# Side-chain changes in a nanobody against a Fibrobacter protein

The target is a cysteine-rich secretory protein family protein from Fibrobacter.

Target sequence: MEPLTLAPEEKQTCTDKQAGDDLAENKAHGHFGACGEGAQNSGPNFNTSWRKTAIEVSDAYLKMMWEDEKALVTSGERDPNKDEDYSYIGHYLNMKGNYKTVACGITLSEDGKKGWFNVNFFRK

Starting nanobody, numbered sequentially rather than by an antibody scheme: DVQLVESGGGLVQAGGSLRLSCAASGFTFKLYAMYWGRQAPGKGREWVSGIYGVSGDTAYASSVKGRFTISRDNAKNTLYLQMNNLKPEDTALYYCVKAKYSSPFDIDNEDDYDYWGQGTQVTVSS

In silico complex, binder last:
């Protein structure tokens, strides 16, 4: 299995805009497919007091989506083959999936108090 | 059965401190994110603070950051909230929440909340 690499710059720009559109409509996955992605992880409405920079927010989300949800699977608490468990481990399953490239996008609200984080996964 | 039992509330003067506890049972405590919420009389529910599962990260509402500290003791299945420099506007019913996801979520979207307790009253006199 080949590791994920960064998608081209236009996909990064598209993903940033998509996060802004989802924030404006307050709807996770509200513009799914707009950047050609095959799957998406979302961190909606995060509190900006949580981290100081976009890089820190992205790293924290990706770590939690992978590590915390993987632990649910490896402990036997949740089953990746059960549809009802997707709401607990779906971020991990997308990151583990058969994708080639990834783009992360982040947008803050106008008052700067909350933000929106999207991760788009691409087959190419 | 998931059970969450809050304790440690009470009456305290402004500037004082309280420590809330939430005893958890019926699930694998260490794997799940836990939150504190509060509800003042006649107001909607407000997310206060969260602590995440294996990653152990913490987050706070801007109104309490620097004054409140969330922590957990996974060996005792207990969630804590240390509240310092209390103000009258902190007066509320405080309740703990077991998150549906093990990672941090939409602080404005209670659909990610799996279970919550009955709460413990905190009253801050001026």
């Amino acid at each position: 299995m080949e590791p994920l690499t960064l998608a081209p710059e236009e996909k990064q720009t598209c993903t940033d805009k998509q996060a802004g559109d989802d924030l404006a409509e307050n709807k996770a996955h509200g513009h799914f497919g707009a950047c050609g992605e095959g799957a998406q992880n979302s961190g909606p409405n995060f509190n900006t007091s949580w981290r100081k920079t976009a890089i820190e927010v992205s790293d924290a989300y990706l770590k939690m989506m992978w590590e915390d949800e993987k632990a649910l699977v490896t402990s036997g608490e949740r089953d990746p083959n059960k549809d009802e468990d997707y709401s607990y481990i779906g971020h991990y399953l997308n990151m583990k999936g058969n994708y080639k490239t990834v783009a992360c996008g982040i947008t803050l609200s106008e008052d700067g108090k909350k933000g929106w984080f999207n991760v788009n996964f691409f087959r190419k | 059965d998931v059970q969450l039992v809050e304790s440690g509330g009470g009456l305290v003067q402004a500037g004082g401190s309280l420590r809330l506890s939430c005893a958890a049972s019926g699930f694998t405590f260490k794997l799940y994110a836990m939150y504190w919420g509060r509800q003042a009389p006649g107001k909607g529910r407000e997310w206060v603070s969260g602590i995440y599962g294996v990653s152990g990260d913490t987050a706070y509402a801007s109104s309490v950051k620097g004054r409140f500290t969330i922590s957990r003791d996974n060996a005792k299945n207990t969630l804590y909230l240390q509240m310092n420099n209390l103000k009258p506007e902190d007066t509320a019913l405080y309740y703990c929440v077991k998150a549906k996801y093990s990672s941090p979520f939409d602080i404005d979207n209670e659909d990610d909340y799996d279970y919550w307790g009955q709460g413990t009253q905190v009253t801050v006199s001026s």

All structures and outcomes here are computed predictions, not laboratory measurements.

## Step 1: A59M/K100W

With A59M/K100W, the nanobody is predicted to bind worse than its parent, the starting design. A CDR2 alanine grows and a CDR3 lysine becomes a bulky aromatic, but neither design is placed reliably enough for contacts to explain the result.

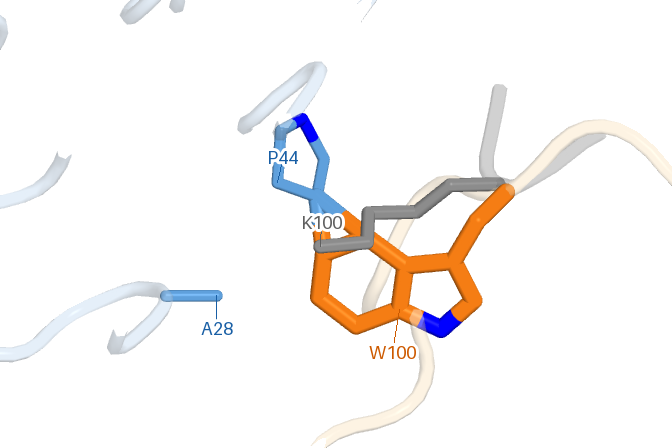
K100W near target A28 and P44, with the parent overlaid on the new pose, the old side chain gray, the new one orange and target residues blue. In every panel, a dashed line is a polar contact in that particular model; a bond that most other predictions lack is treated as absent in the text.

## Step 2: K100F

K100F alone is also predicted to bind worse. Replacing this CDR3 charge with a smaller aromatic ring still leaves the binding position unresolved.

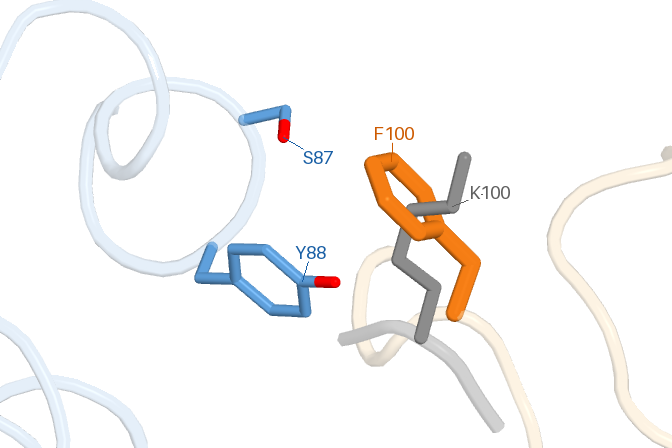
K100F beside target S87 and Y88.

## Step 3: S102N/D108W

The CDR3 pair S102N/D108W worsens predicted binding. An amide replaces a hydroxyl and an indole replaces an acid, with no dependable interface to interpret.

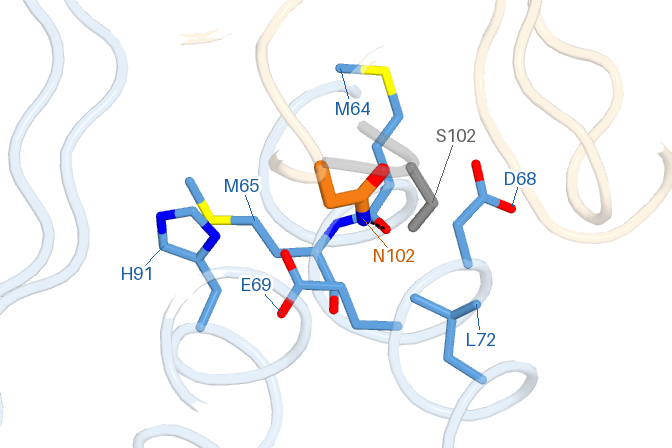
S102N among target M64, M65, D68, E69, L72 and H91.

## Step 4: Y32R/S102R

Y32R/S102R is predicted to bind worse than the parent. Both CDR1 and CDR3 gain positive charge, and the nanobody's placement stays uncertain.

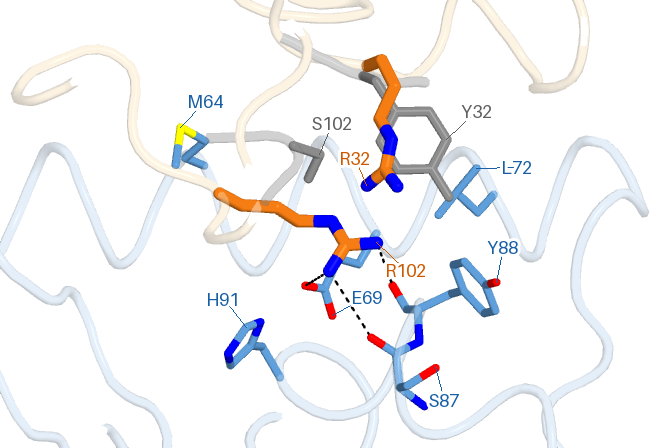
Y32R/S102R near target E69, L72 and Y88, with the parent overlaid on the new pose.

## Step 5: L31N/D106Q

Predicted binding falls with L31N/D106Q. Neutral amides replace a hydrophobic CDR1 residue and a CDR3 acid, and their effects cannot be separated.

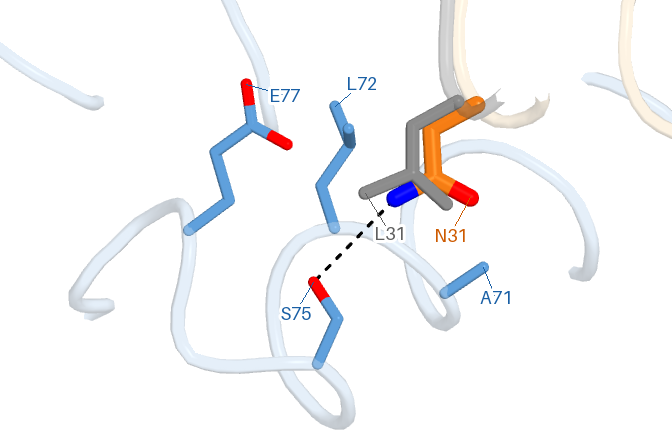
L31N beside target A71, L72, S75 and E77.

## Step 6: Y32L/I107V

The Y32L/I107V variant is predicted to bind worse. CDR1 loses an aromatic ring and its hydroxyl while a CDR3 side chain shortens, again without trustworthy contacts.

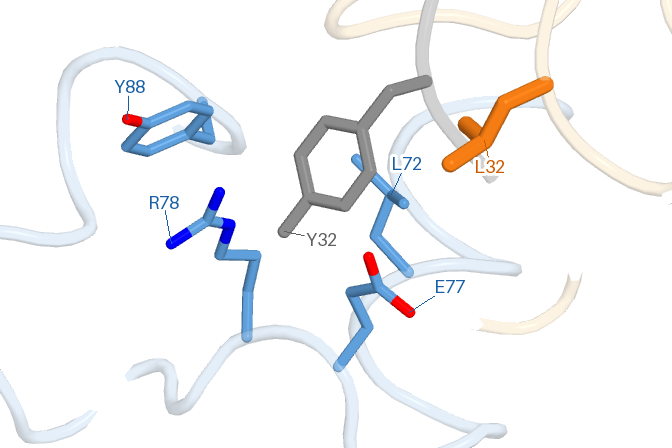
Y32L with target L72, E77, R78 and Y88.

## Step 7: Y32E/I107Y

At the same positions, Y32E/I107Y also gives worse predicted binding. An acid in CDR1 paired with an aromatic in CDR3 does not settle the nanobody on a site.

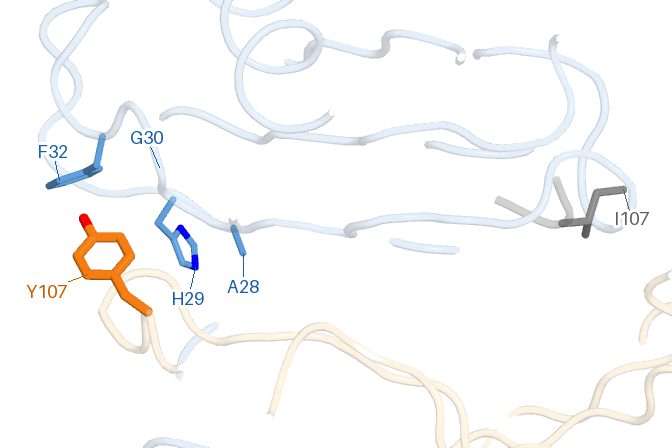
I107Y near target A28, H29, G30 and F32, with the parent overlaid on the new pose.

## Step 8: S55H/D57A

S55H/D57A is predicted to bind worse, so the starting design remains the parent. CDR2 gains an imidazole and loses an acid, but the pose is too uncertain to suggest a cause.

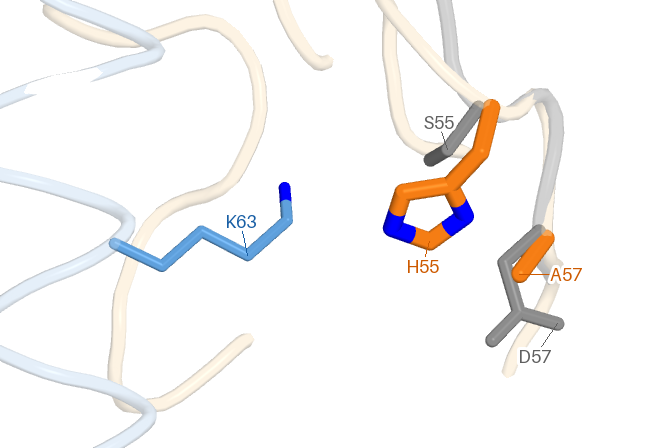
S55H/D57A near target K63, with the parent overlaid on the new pose.

## Step 9: S103I/P104V

S103I/P104V is predicted to bind far better and becomes the parent. Where the earlier design has no defined position, CDR3 now seats I103 against target Y61, M64, M65 and E69, while binder V104 makes a backbone hydrogen bond with target Y61.

Isoleucine plausibly suits this helical patch because the tyrosine ring and methionines offer nonpolar surface that serine covers poorly. Removing proline also frees a backbone NH and relaxes the loop's geometry, which may allow the hydrogen bond. The gain belongs to the pair, since neither change is tested alone.

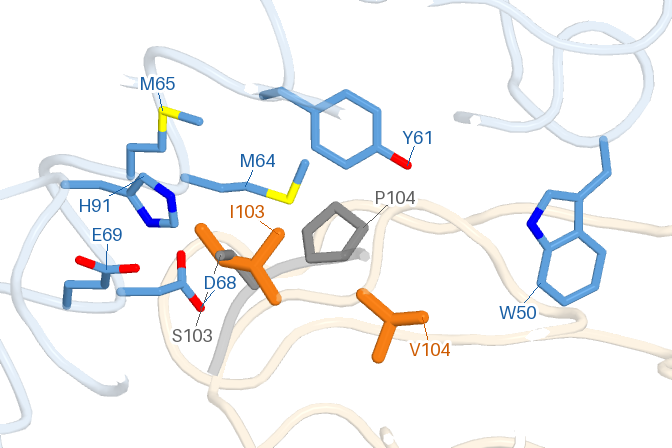
S103I/P104V among target W50, Y61, M64, M65, D68, E69 and H91.

## Step 10: D57T/T58I

With D57T/T58I in CDR2, the design is predicted to bind better, and both changes carry forward. Binder D57 forms a salt bridge with target R51, whereas T57 rests against target W50 and M64. Binder position 58, previously without a persistent partner, gains a backbone hydrogen bond to R51.

Elsewhere, binder L31 reaches target S75, and binder S55 takes over from V54 against target E67. Threonine's methyl group may suit the nonpolar neighbors well enough to offset the lost charge pair, though either change could drive the improvement.

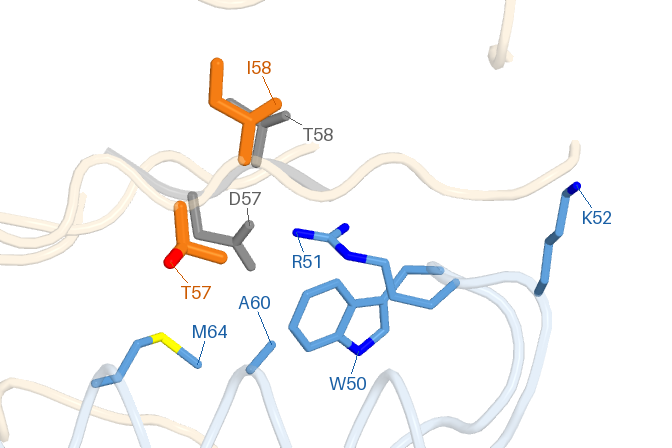
D57T/T58I beside target W50, R51, K52, A60 and M64.

## Step 11: D106Y/D108Y

D106Y/D108Y is predicted to bind far worse. In the parent, both CDR3 aspartates form salt bridges with target K114, while D106 also lies against target N45 and D108 hydrogen-bonds to target N47. The variant can no longer be placed reliably. Neutral, bulky tyrosines cannot balance the lysine's charge, which suggests that at least one of these acids matters.

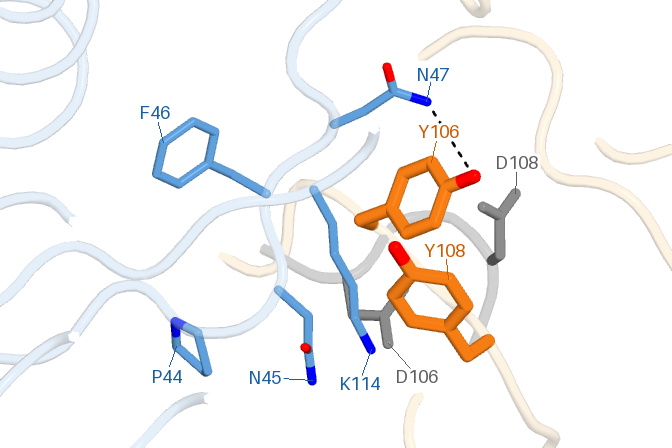
D106Y/D108Y with target P44, N45, F46, N47 and K114.

## Step 12: S55R

The single change S55R makes predicted binding far worse. The parent's CDR2 serine touches target E67 and hydrogen-bonds to target D68 through both backbone and side chain. With arginine, the pose becomes uncertain. Although a positive charge might seem suited to these acids, the site probably depends on the close fit of a small hydroxyl side chain.

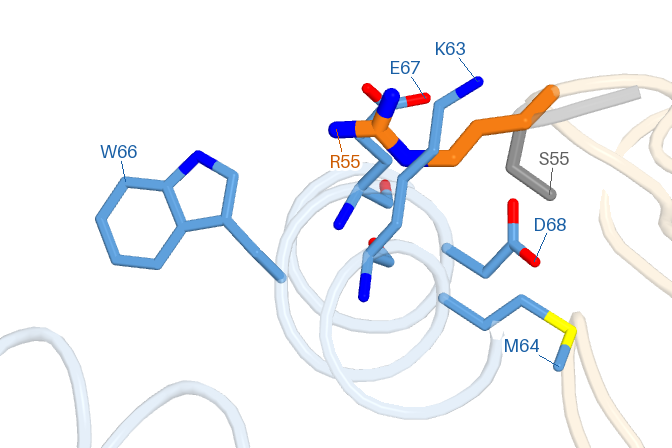
S55R near target K63, E67 and D68, with the variant overlaid on the parent's pose.

## Step 13: S55F/D106V

S55F/D106V is predicted to bind far worse, and in a different pose. Binder F55 only grazes target W50, with serine's hydrogen bonds to target D68 gone. Binder V106 meets target N26 and P44 instead of N45 and K114. Losing polar anchors in both loops may explain the shift, although the share of each change is unknown.

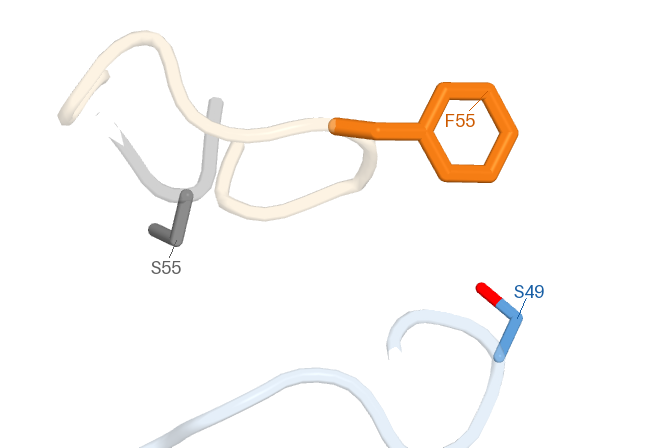
S55F near target S49, with the parent overlaid on the new pose.

## Step 14: I107P

I107P is predicted to bind better and gives the new parent. Proline keeps isoleucine's packing against target N47 but loses the backbone hydrogen bond to it, and binder F105 loses contact with target F46. These contacts do not explain the gain. One possibility is that proline's restricted backbone holds CDR3 in a favorable shape.

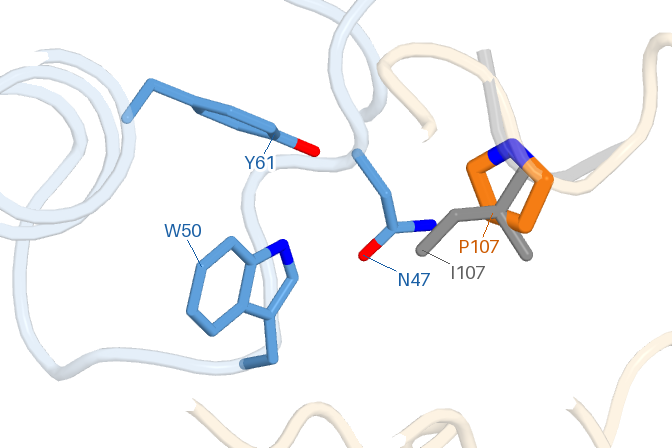
I107P beside target N47, W50 and Y61.

## Step 15: I103S/F105L

Predicted binding is far worse with I103S/F105L. Binder S103 still touches target M64 and E69, and adds a hydrogen bond to E69, but no longer reaches Y61 or M65. The parent's F105 nestles among target G43, P44, Y61, M65 and H91, with a backbone hydrogen bond to Y61, whereas L105 has no lasting contact.

Binder I58 and V104 also lose their backbone hydrogen bonds, and extra packing by S55 and D106 does not compensate. The two original side chains appear to form the hydrophobic core of the interface together.

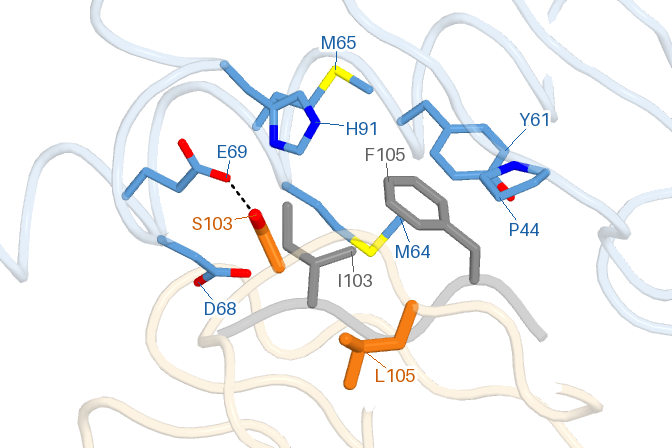
I103S/F105L among target P44, Y61, M64, M65, E69 and H91.

## Step 16: A59Y/V104L

A59Y/V104L is predicted to bind far worse, and the parent stays. Binder Y59 contacts target W50 as alanine does, but L104 loses valine's backbone hydrogen bond to target Y61 and finds no stable partner. The bond between binder I58 and target R51 also disappears, while binder V54 and S55 gain contact with target E67 and K63, respectively. Extra bulk at either position may push the loops out of hydrogen-bonding alignment.

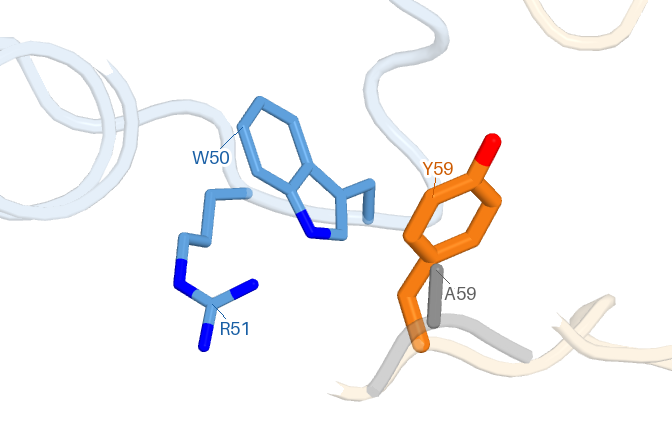
A59Y beside target W50 and R51.

## The final design

The best design comes from step 14 and carries D57T/T58I/S103I/P104V/I107P. It is predicted to bind far better than the start, with a confidently modelled interface.

Final sequence: DVQLVESGGGLVQAGGSLRLSCAASGFTFKLYAMYWGRQAPGKGREWVSGIYGVSGTIAYASSVKGRFTISRDNAKNTLYLQMNNLKPEDTALYYCVKAKYSIVFDPDNEDDYDYWGQGTQVTVSS

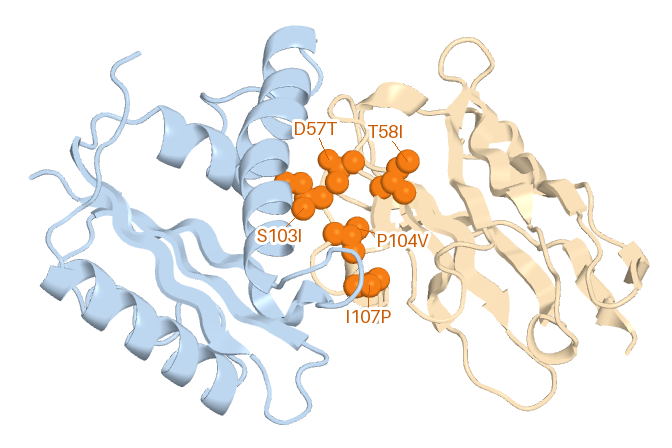
The final complex, with the target pale blue, the binder pale orange and side chains that differ from the start as orange spheres.

## What the target favors

The predictions favor a hydrophobic CDR3 center, with binder I103 and aromatic F105 covering the patch around target Y61 and M65, and V104 and F105 making backbone hydrogen bonds to Y61. Beside it, they favor acids at binder 106 and 108 facing target K114, and proline at 107 against target N47.

In CDR2, the preferred arrangement has a small hydrogen-bonding S55 at target D68, compact T57 and A59 against target W50, and a backbone bond from I58 to target R51. Binder T28, L31 and Y32 add CDR1 contacts around target L72 and E77, although their importance is untested in this pose.

The predictions argue against a large side chain at binder 55. From paired changes, they also caution against replacing both CDR3 acids with aromatics, shrinking 103 and 105 together, or enlarging 59 and 104 together.